# Nanobody design against a Mesorhizobium PIN domain protein

The target was a predicted nucleic-acid-binding protein with a PIN domain, from Mesorhizobium.

Target sequence (possibly one domain of the protein): MNAVDTNVLIQYIVNDDAEQFAKAEAFMKGRNSDDPAFISLIVLVELTWVLRRLYRYSREQVHAVLLLIVETAGLLIEDEFFVSTLISRGAALKDELADHLIAHSALKAGCVRTVTFDREAAARIPTMELLS

Starting nanobody (numbered sequentially, not by an antibody scheme): QVQLVESGGGLVQAGGSLRLSCAASGSIFLVLNMGWYRQAPGKERELVAAITIDGKTNYADSVKGRFTISRDNAKNTVYLQMNSLKPEDTAVYYCNFFVLSLDAGGLVHEDYWGKGTPVTVSS

Here is the predicted structure of the unmutated complex.
């Protein structure tokens, strides 16, 4: 099983560089349920940021990309059940996905809370605490 | 899985206006590019106007200043406002969506085409 870096996913999704797309397409065609490409939480967060900030995708367009990824048989997301649930509940539509993944990763490491300057994240994520 | 439905065609007098629309429906998908093409009898299909996901437009020289393409991403709909119509604009107009979607569980790029809507401009 191979992992993918953000730039491979971006080149395949956006399809604006013919040479890079052809290479990404060839790799993607080889992926299936028996030999998927692994997508880490870090890659997923970076993908969202790149689409929003560099490619100027709307929240709705990023949400559509994330739903497509979740439903693709040849793509395996880290902590798939938790992450697919977040995406299906529309975390990307609210620009909340990264905050939930940050807090989730901290809990997996044995942390009791995550400190933040983000008032809205602290209000909605029980293990996030506003740093004042 | 993605289905395109065109509307707004018909018969119009020279100098008149028509507004074409085309909507996509179906499974989860992302429309990257939308466009309008036309085909007059005995001629090849030609690009009329295209619009990218971020709103950049491209027009055939023959329609610049008279036709305007726009898109509504929330409705997955493309529009073509056709003003100052000429008999030379008589054709069947087809919408085209370039789409990222699922096909048999795989993530693919595909072109989808409408069935066409006829436009006749009488002199």
């Amino acid at each position: 099983m191979n992992a993918v870096d953000t730039n491979v996913l971006i080149q395949y999704i956006v399809n604006d560089d013919a040479e890079q797309f052809a290479k990404a397409e060839a790799f993607m065609k080889g992926r299936n349920s028996d030999d998927p490409a692994f997508i880490s939480l870090i890659v997923l967060v970076e993908l969202t940021w790149v689409l929003r900030r560099l490619y100027r995708y709307s929240r709705e367009q990023v949400h559509a990309v994330l739903l497509l990824i979740v439903e693709t048989a040849g793509l395996l997301i880290e902590d798939e059940f938790f992450v697919s649930t977040l995406i299906s509940r529309g975390a990307a539509l609210k620009d909340e996905l990264a905050d939930h993944l940050i807090a989730h990763s901290a809990l997996k490491a044995g942390c009791v809370r995550t400190v933040t300057f983000d008032r809205e994240a602290a209000a909605r994520i029980p293990t996030m605490e506003l740093l004042s | 899985q993605v289905q395109l439905v065109e509307s707004g065609g018909g018969l119009v007098q020279a100098g008149g206006s028509l507004r074409l629309s085309c909507a996509a429906s179906g499974s989860i998908f992302l429309v990257l590019n939308m466009g309008w093409y036309r085909q007059a009898p005995g001629k090849e299909r030609e690009l009329v106007a295209a619009i990218t996901i971020d709103g950049k437009t491209n027009y055939a020289d023959s329609v610049k200043g008279r036709f305007t393409i726009s898109r509504d991403n929330a409705k997955n709909t493309v529009y073509l406002q056709m003003n100052s119509l000429k008999p030379e604009d008589t054709a069947v107009y087809y919408c085209n969506f370039f789409v990222l979607s699922l096909d048999a569980g795989g993530l693919v790029h595909e072109d989808y085409w409408g069935k066409g809507t006829p436009v006749t401009v009488s002199s």

All structures and changes in binding described here were predicted by a model, and none was measured in the lab.

## 1. I53->V

The CDR2 swap I53->V made the nanobody a far poorer predicted binder than the starting design. I53 had rested against target Y57 and Q61, and with valine the model could not place the nanobody reliably. Valine is only one carbon smaller, which suggests that this contact needed the full reach of isoleucine.

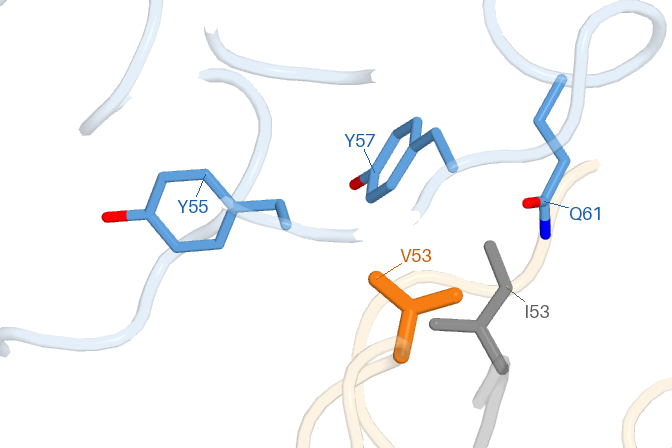
I53->V beside target Y55, Y57 and Q61, with the old side chain in gray, the new one in orange and target residues in blue. Throughout, dashed lines are the polar contacts of just the one model drawn; the description keeps to bonds found in a majority of the models.

## 2. I28->R

With I28->R in CDR1, the modelled interface improved. Isoleucine had lain against L67 and L68 on a target helix, whereas arginine met E71 on that helix and formed a salt bridge. The charge pair apparently outweighed two losses elsewhere: the contact of binder L102 with target L68, and the backbone hydrogen bond between binder G105 and target A73. This mutant became the best design so far.

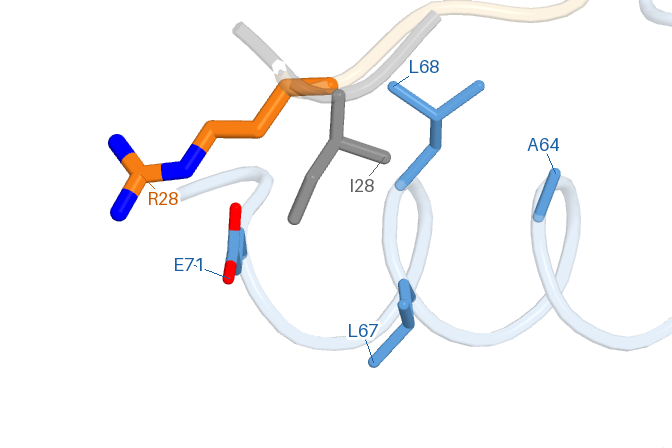
I28->R with target A64, L67, L68 and E71.

## 3. L32->R/F98->L/L102->K

The triple swap L32->R/F98->L/L102->K was predicted to be strongly deleterious. Beforehand, binder L32 had only grazed target I13, V14 and Y57, binder F98 had grazed target N15, and binder L102 had packed against target E71 and T72. The mutant had no dependable binding pose. Placing two charges near largely nonpolar surface may have been costly, but no single swap could be blamed.

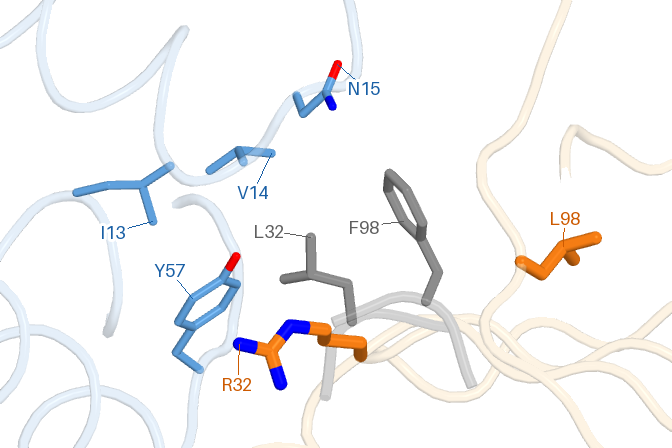
L32->R and F98->L, laid onto the earlier design's pose, with target I13, V14, N15 and Y57.

## 4. M34->A

M34->A in CDR1 was predicted to be neutral and was not kept. Neither side chain made lasting contact with the target. Elsewhere, binder R28 picked up target L67 and L68, and binder L102 regained target L68, but these extra contacts brought no clear benefit.

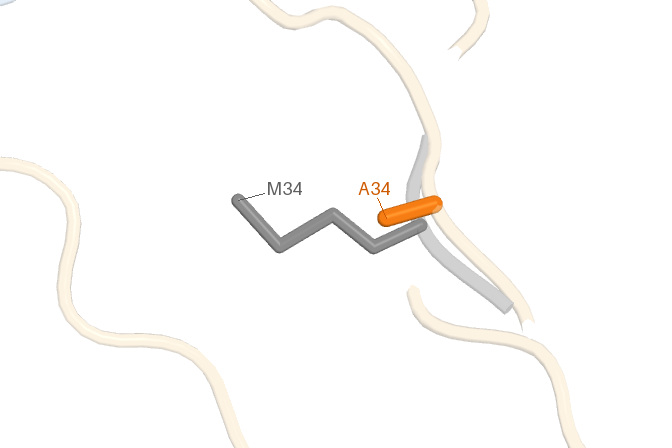
M34->A, with no target residue close enough to draw.

## 5. L100->F

The modelled interface deteriorated with L100->F in CDR3. Phenylalanine kept the leucine's contacts with target I13 and L68 and added target Y12. Meanwhile, binder H109 lost its packing against Y12, and binder L107 gained target T72. The larger ring may have competed with H109 for the tyrosine.

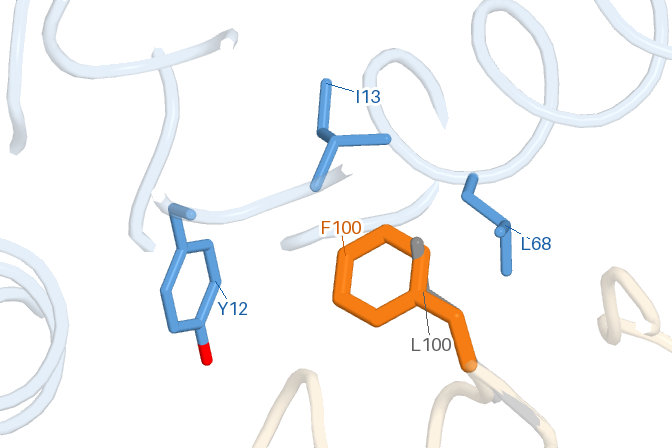
L100->F with target Y12, I13 and L68.

## 6. L30->I

Swapping L30->I in CDR1 left predicted binding about the same, so leucine stayed. Leucine had touched target Q61 and A64, while isoleucine touched Y57 and Q61. A nonpolar side chain of equal size seemed able to trade one neighbour for another at little cost.

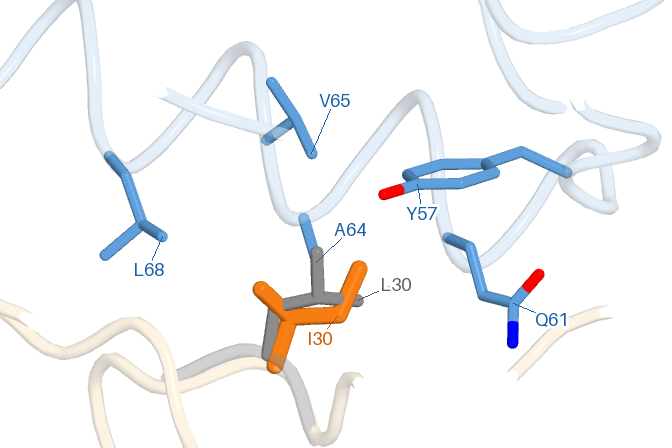
L30->I with target Y57, Q61, A64, V65 and L68.

## 7. L102->P

The CDR3 mutant L102->P was less likely to bind, by the model, than the best design so far. Leucine had reached target E71 and T72, but proline contacted only L68. Its shorter reach, or the constraint that its ring puts on the backbone, could account for the loss.

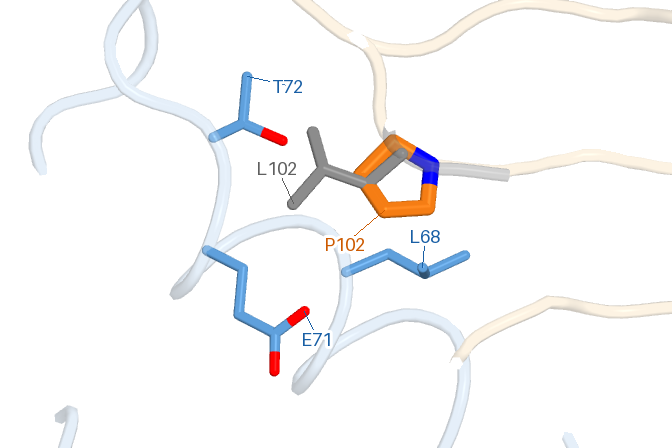
L102->P with target L68, E71 and T72.

## 8. S101->G

S101->G in CDR3 was predicted to be beneficial, and it joined R28 in the best design so far. Serine and glycine both merely brushed target L68, so the changes in contact lay elsewhere. Binder R28 gained target L67, binder L102 regained target L68, and the backbone hydrogen bond between binder G105 and target A73 returned. Glycine allows backbone angles that other residues disfavor, and it may have let the loop settle more closely onto the target.

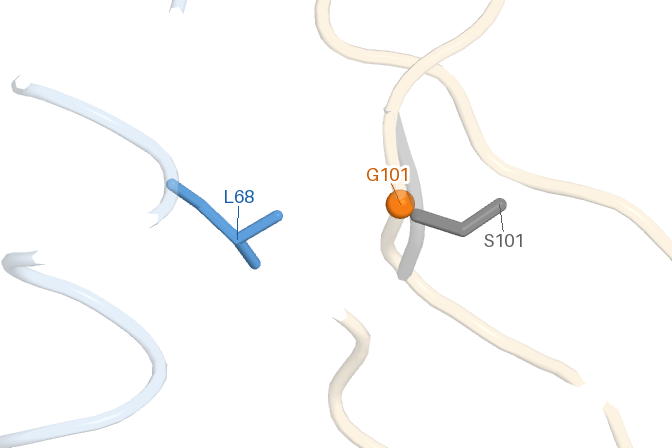
S101->G beside target L68.

## 9. L102->D

L102->D gave a much poorer predicted binder. The leucine had been lying against target L68, E71 and T72, and with aspartate the model found no convincing arrangement of the complex. The swap removed nonpolar surface and would have put a negative charge near target E71, both plausible causes.

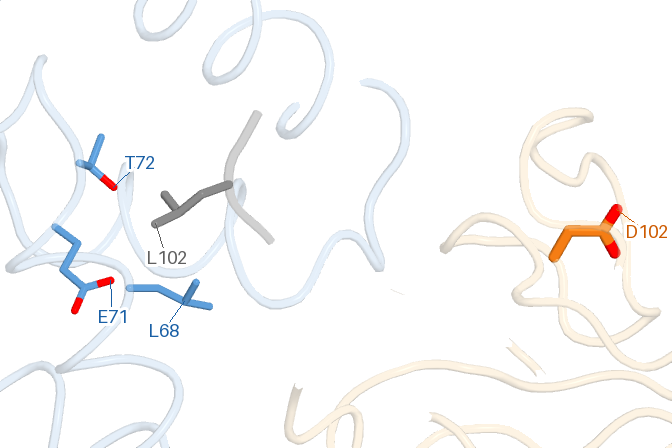
L102->D, laid onto the earlier design's pose, with target L68, E71 and T72.

## 10. V31->I

After V31->I in CDR1, the modelled interface was essentially unchanged, and the swap was set aside. Neither residue touched the target consistently, so the extra carbon presumably had little to act on.

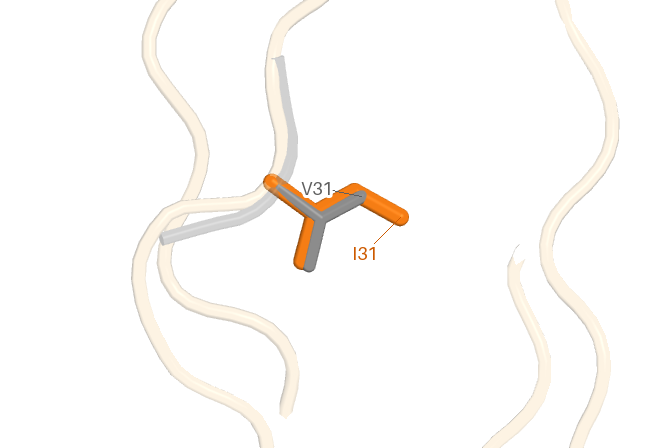
V31->I, with no target residue near enough to show.

## 11. R28->K

The R28->K mutant was about as likely to bind, by the model, as the best design so far. Lysine kept the packing and salt bridge with target E71, although it lacked arginine's contact with target L67. This suggests that the positive charge mattered more than the exact shape of the side chain. Arginine was retained.

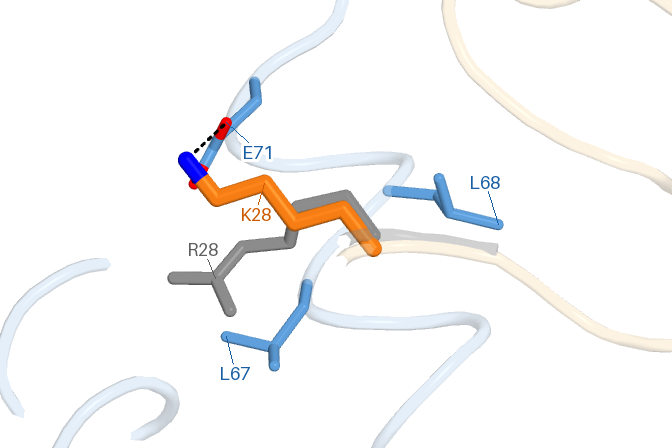
R28->K with target L67, L68 and E71.

## 12. H109->W

In CDR3, H109->W was predicted to be deleterious. Histidine had hydrogen-bonded to the backbone of target Y12 and nestled against Y12, N15 and F21. Tryptophan preserved all of this and added target I13, so the contacts did not explain the result.

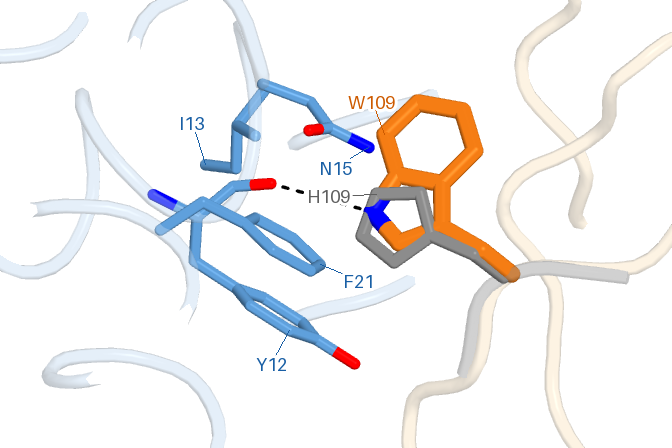
H109->W with target Y12, I13, N15 and F21.

## 13. L107->N

With L107->N in CDR3, the modelled interface deteriorated sharply. Leucine had packed against target Y12 and L68 while its backbone hydrogen-bonded to Y12. The mutant could not be positioned with any certainty. Asparagine can make the same backbone bond in principle, so the likelier problem was a polar amide where the target offered an aromatic ring and a leucine.

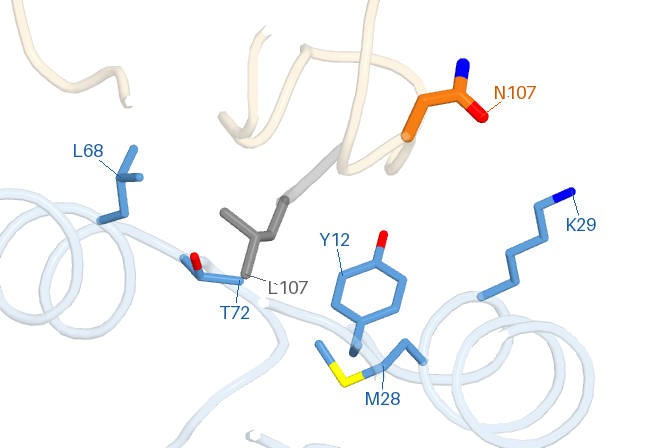
L107->N, laid onto the earlier design's pose, with target Y12, M28, K29, L68 and T72.

## 14. L30->V

L30->V produced a poorer predicted binder. In the best design so far, this leucine touched target Q61, whereas valine sat against target A64 and V65. Binder N73 picked up target Q61, but binder R28 lost target L67 and binder L102 lost target T72. Since isoleucine had been tolerated here, valine's shorter length was a more likely cause than its branching next to the backbone.

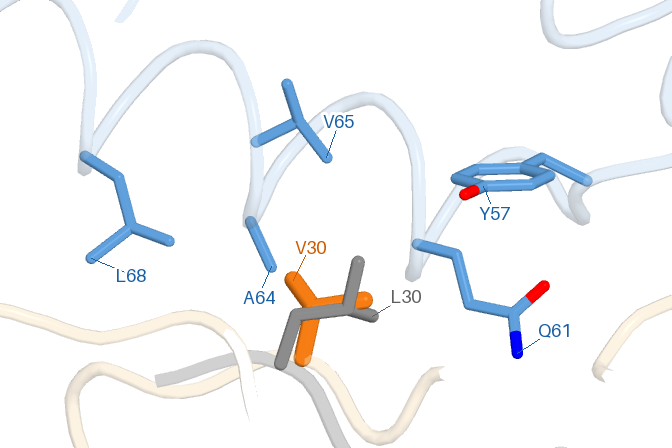
L30->V with target Y57, Q61, A64, V65 and L68.

## 15. V31->I/K56->S/G106->S

Together, V31->I/K56->S/G106->S made the nanobody more likely to bind, by the model, and all three swaps were kept. The positions lay in CDR1, CDR2 and CDR3, respectively. None held a stable contact with the target before or after, leaving the gain unexplained. V31->I alone had been neutral, which points to one or both serines or to the combination, but their effects were not separated.

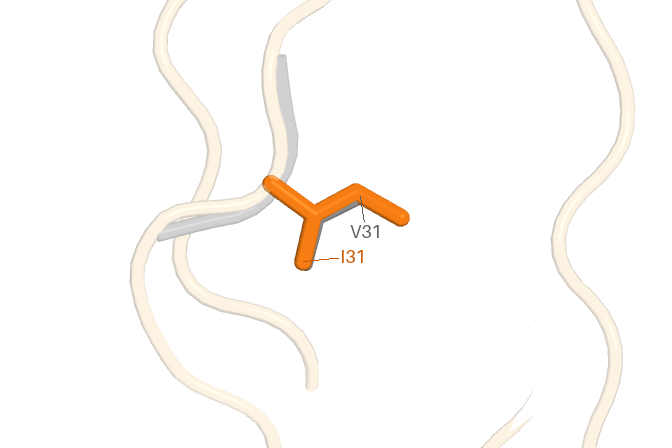
V31->I from the triple mutant, with no target residue close enough to draw.

## The final design and what the target wants

The best design overall was mutant 15, carrying I28->R/V31->I/K56->S/S101->G/G106->S. It was a far better predicted binder than the starting nanobody, and its interface was modelled with confidence.

Final sequence: QVQLVESGGGLVQAGGSLRLSCAASGSRFLILNMGWYRQAPGKERELVAAITIDGSTNYADSVKGRFTISRDNAKNTVYLQMNSLKPEDTAVYYCNFFVLGLDAGSLVHEDYWGKGTPVTVSS

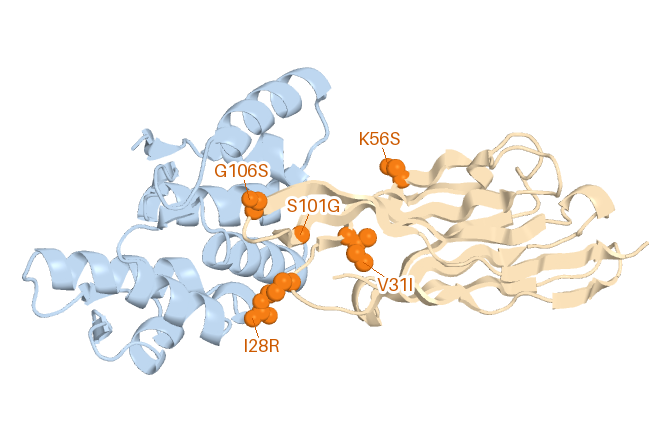
The whole final complex, with the target in pale blue, the binder in pale orange and the side chains that differ from the start as orange spheres.

The predictions favored a nonpolar core built from three CDR3 leucines around target L68. Binder L100 also reached target I13, L102 reached target E71 and T72, and L107 reached target Y12 and T72. Hydrogen bonds flanked this core, joining the binder's G105 backbone to target A73, and its L107 backbone and H109 side chain to target Y12. The histidine also lay against target N15 and F21. Glycine was preferred to serine at binder position 101, perhaps because it helped the loop fit.

Outside CDR3, the model favored a positive charge at binder position 28, either arginine or lysine, to pair with target E71. Near target Y57 and Q61, it favored leucine or isoleucine at binder position 30 and isoleucine at 53. Binder I31, S56 and S106 were supported only as a set.

The predictions argued against shortening binder position 30 or 53 to valine, and against replacing the core leucines with proline or aspartate at 102 or asparagine at 107. Larger aromatic side chains, phenylalanine at 100 and tryptophan at 109, also gave poorer predicted binders, even though each touched more of the target.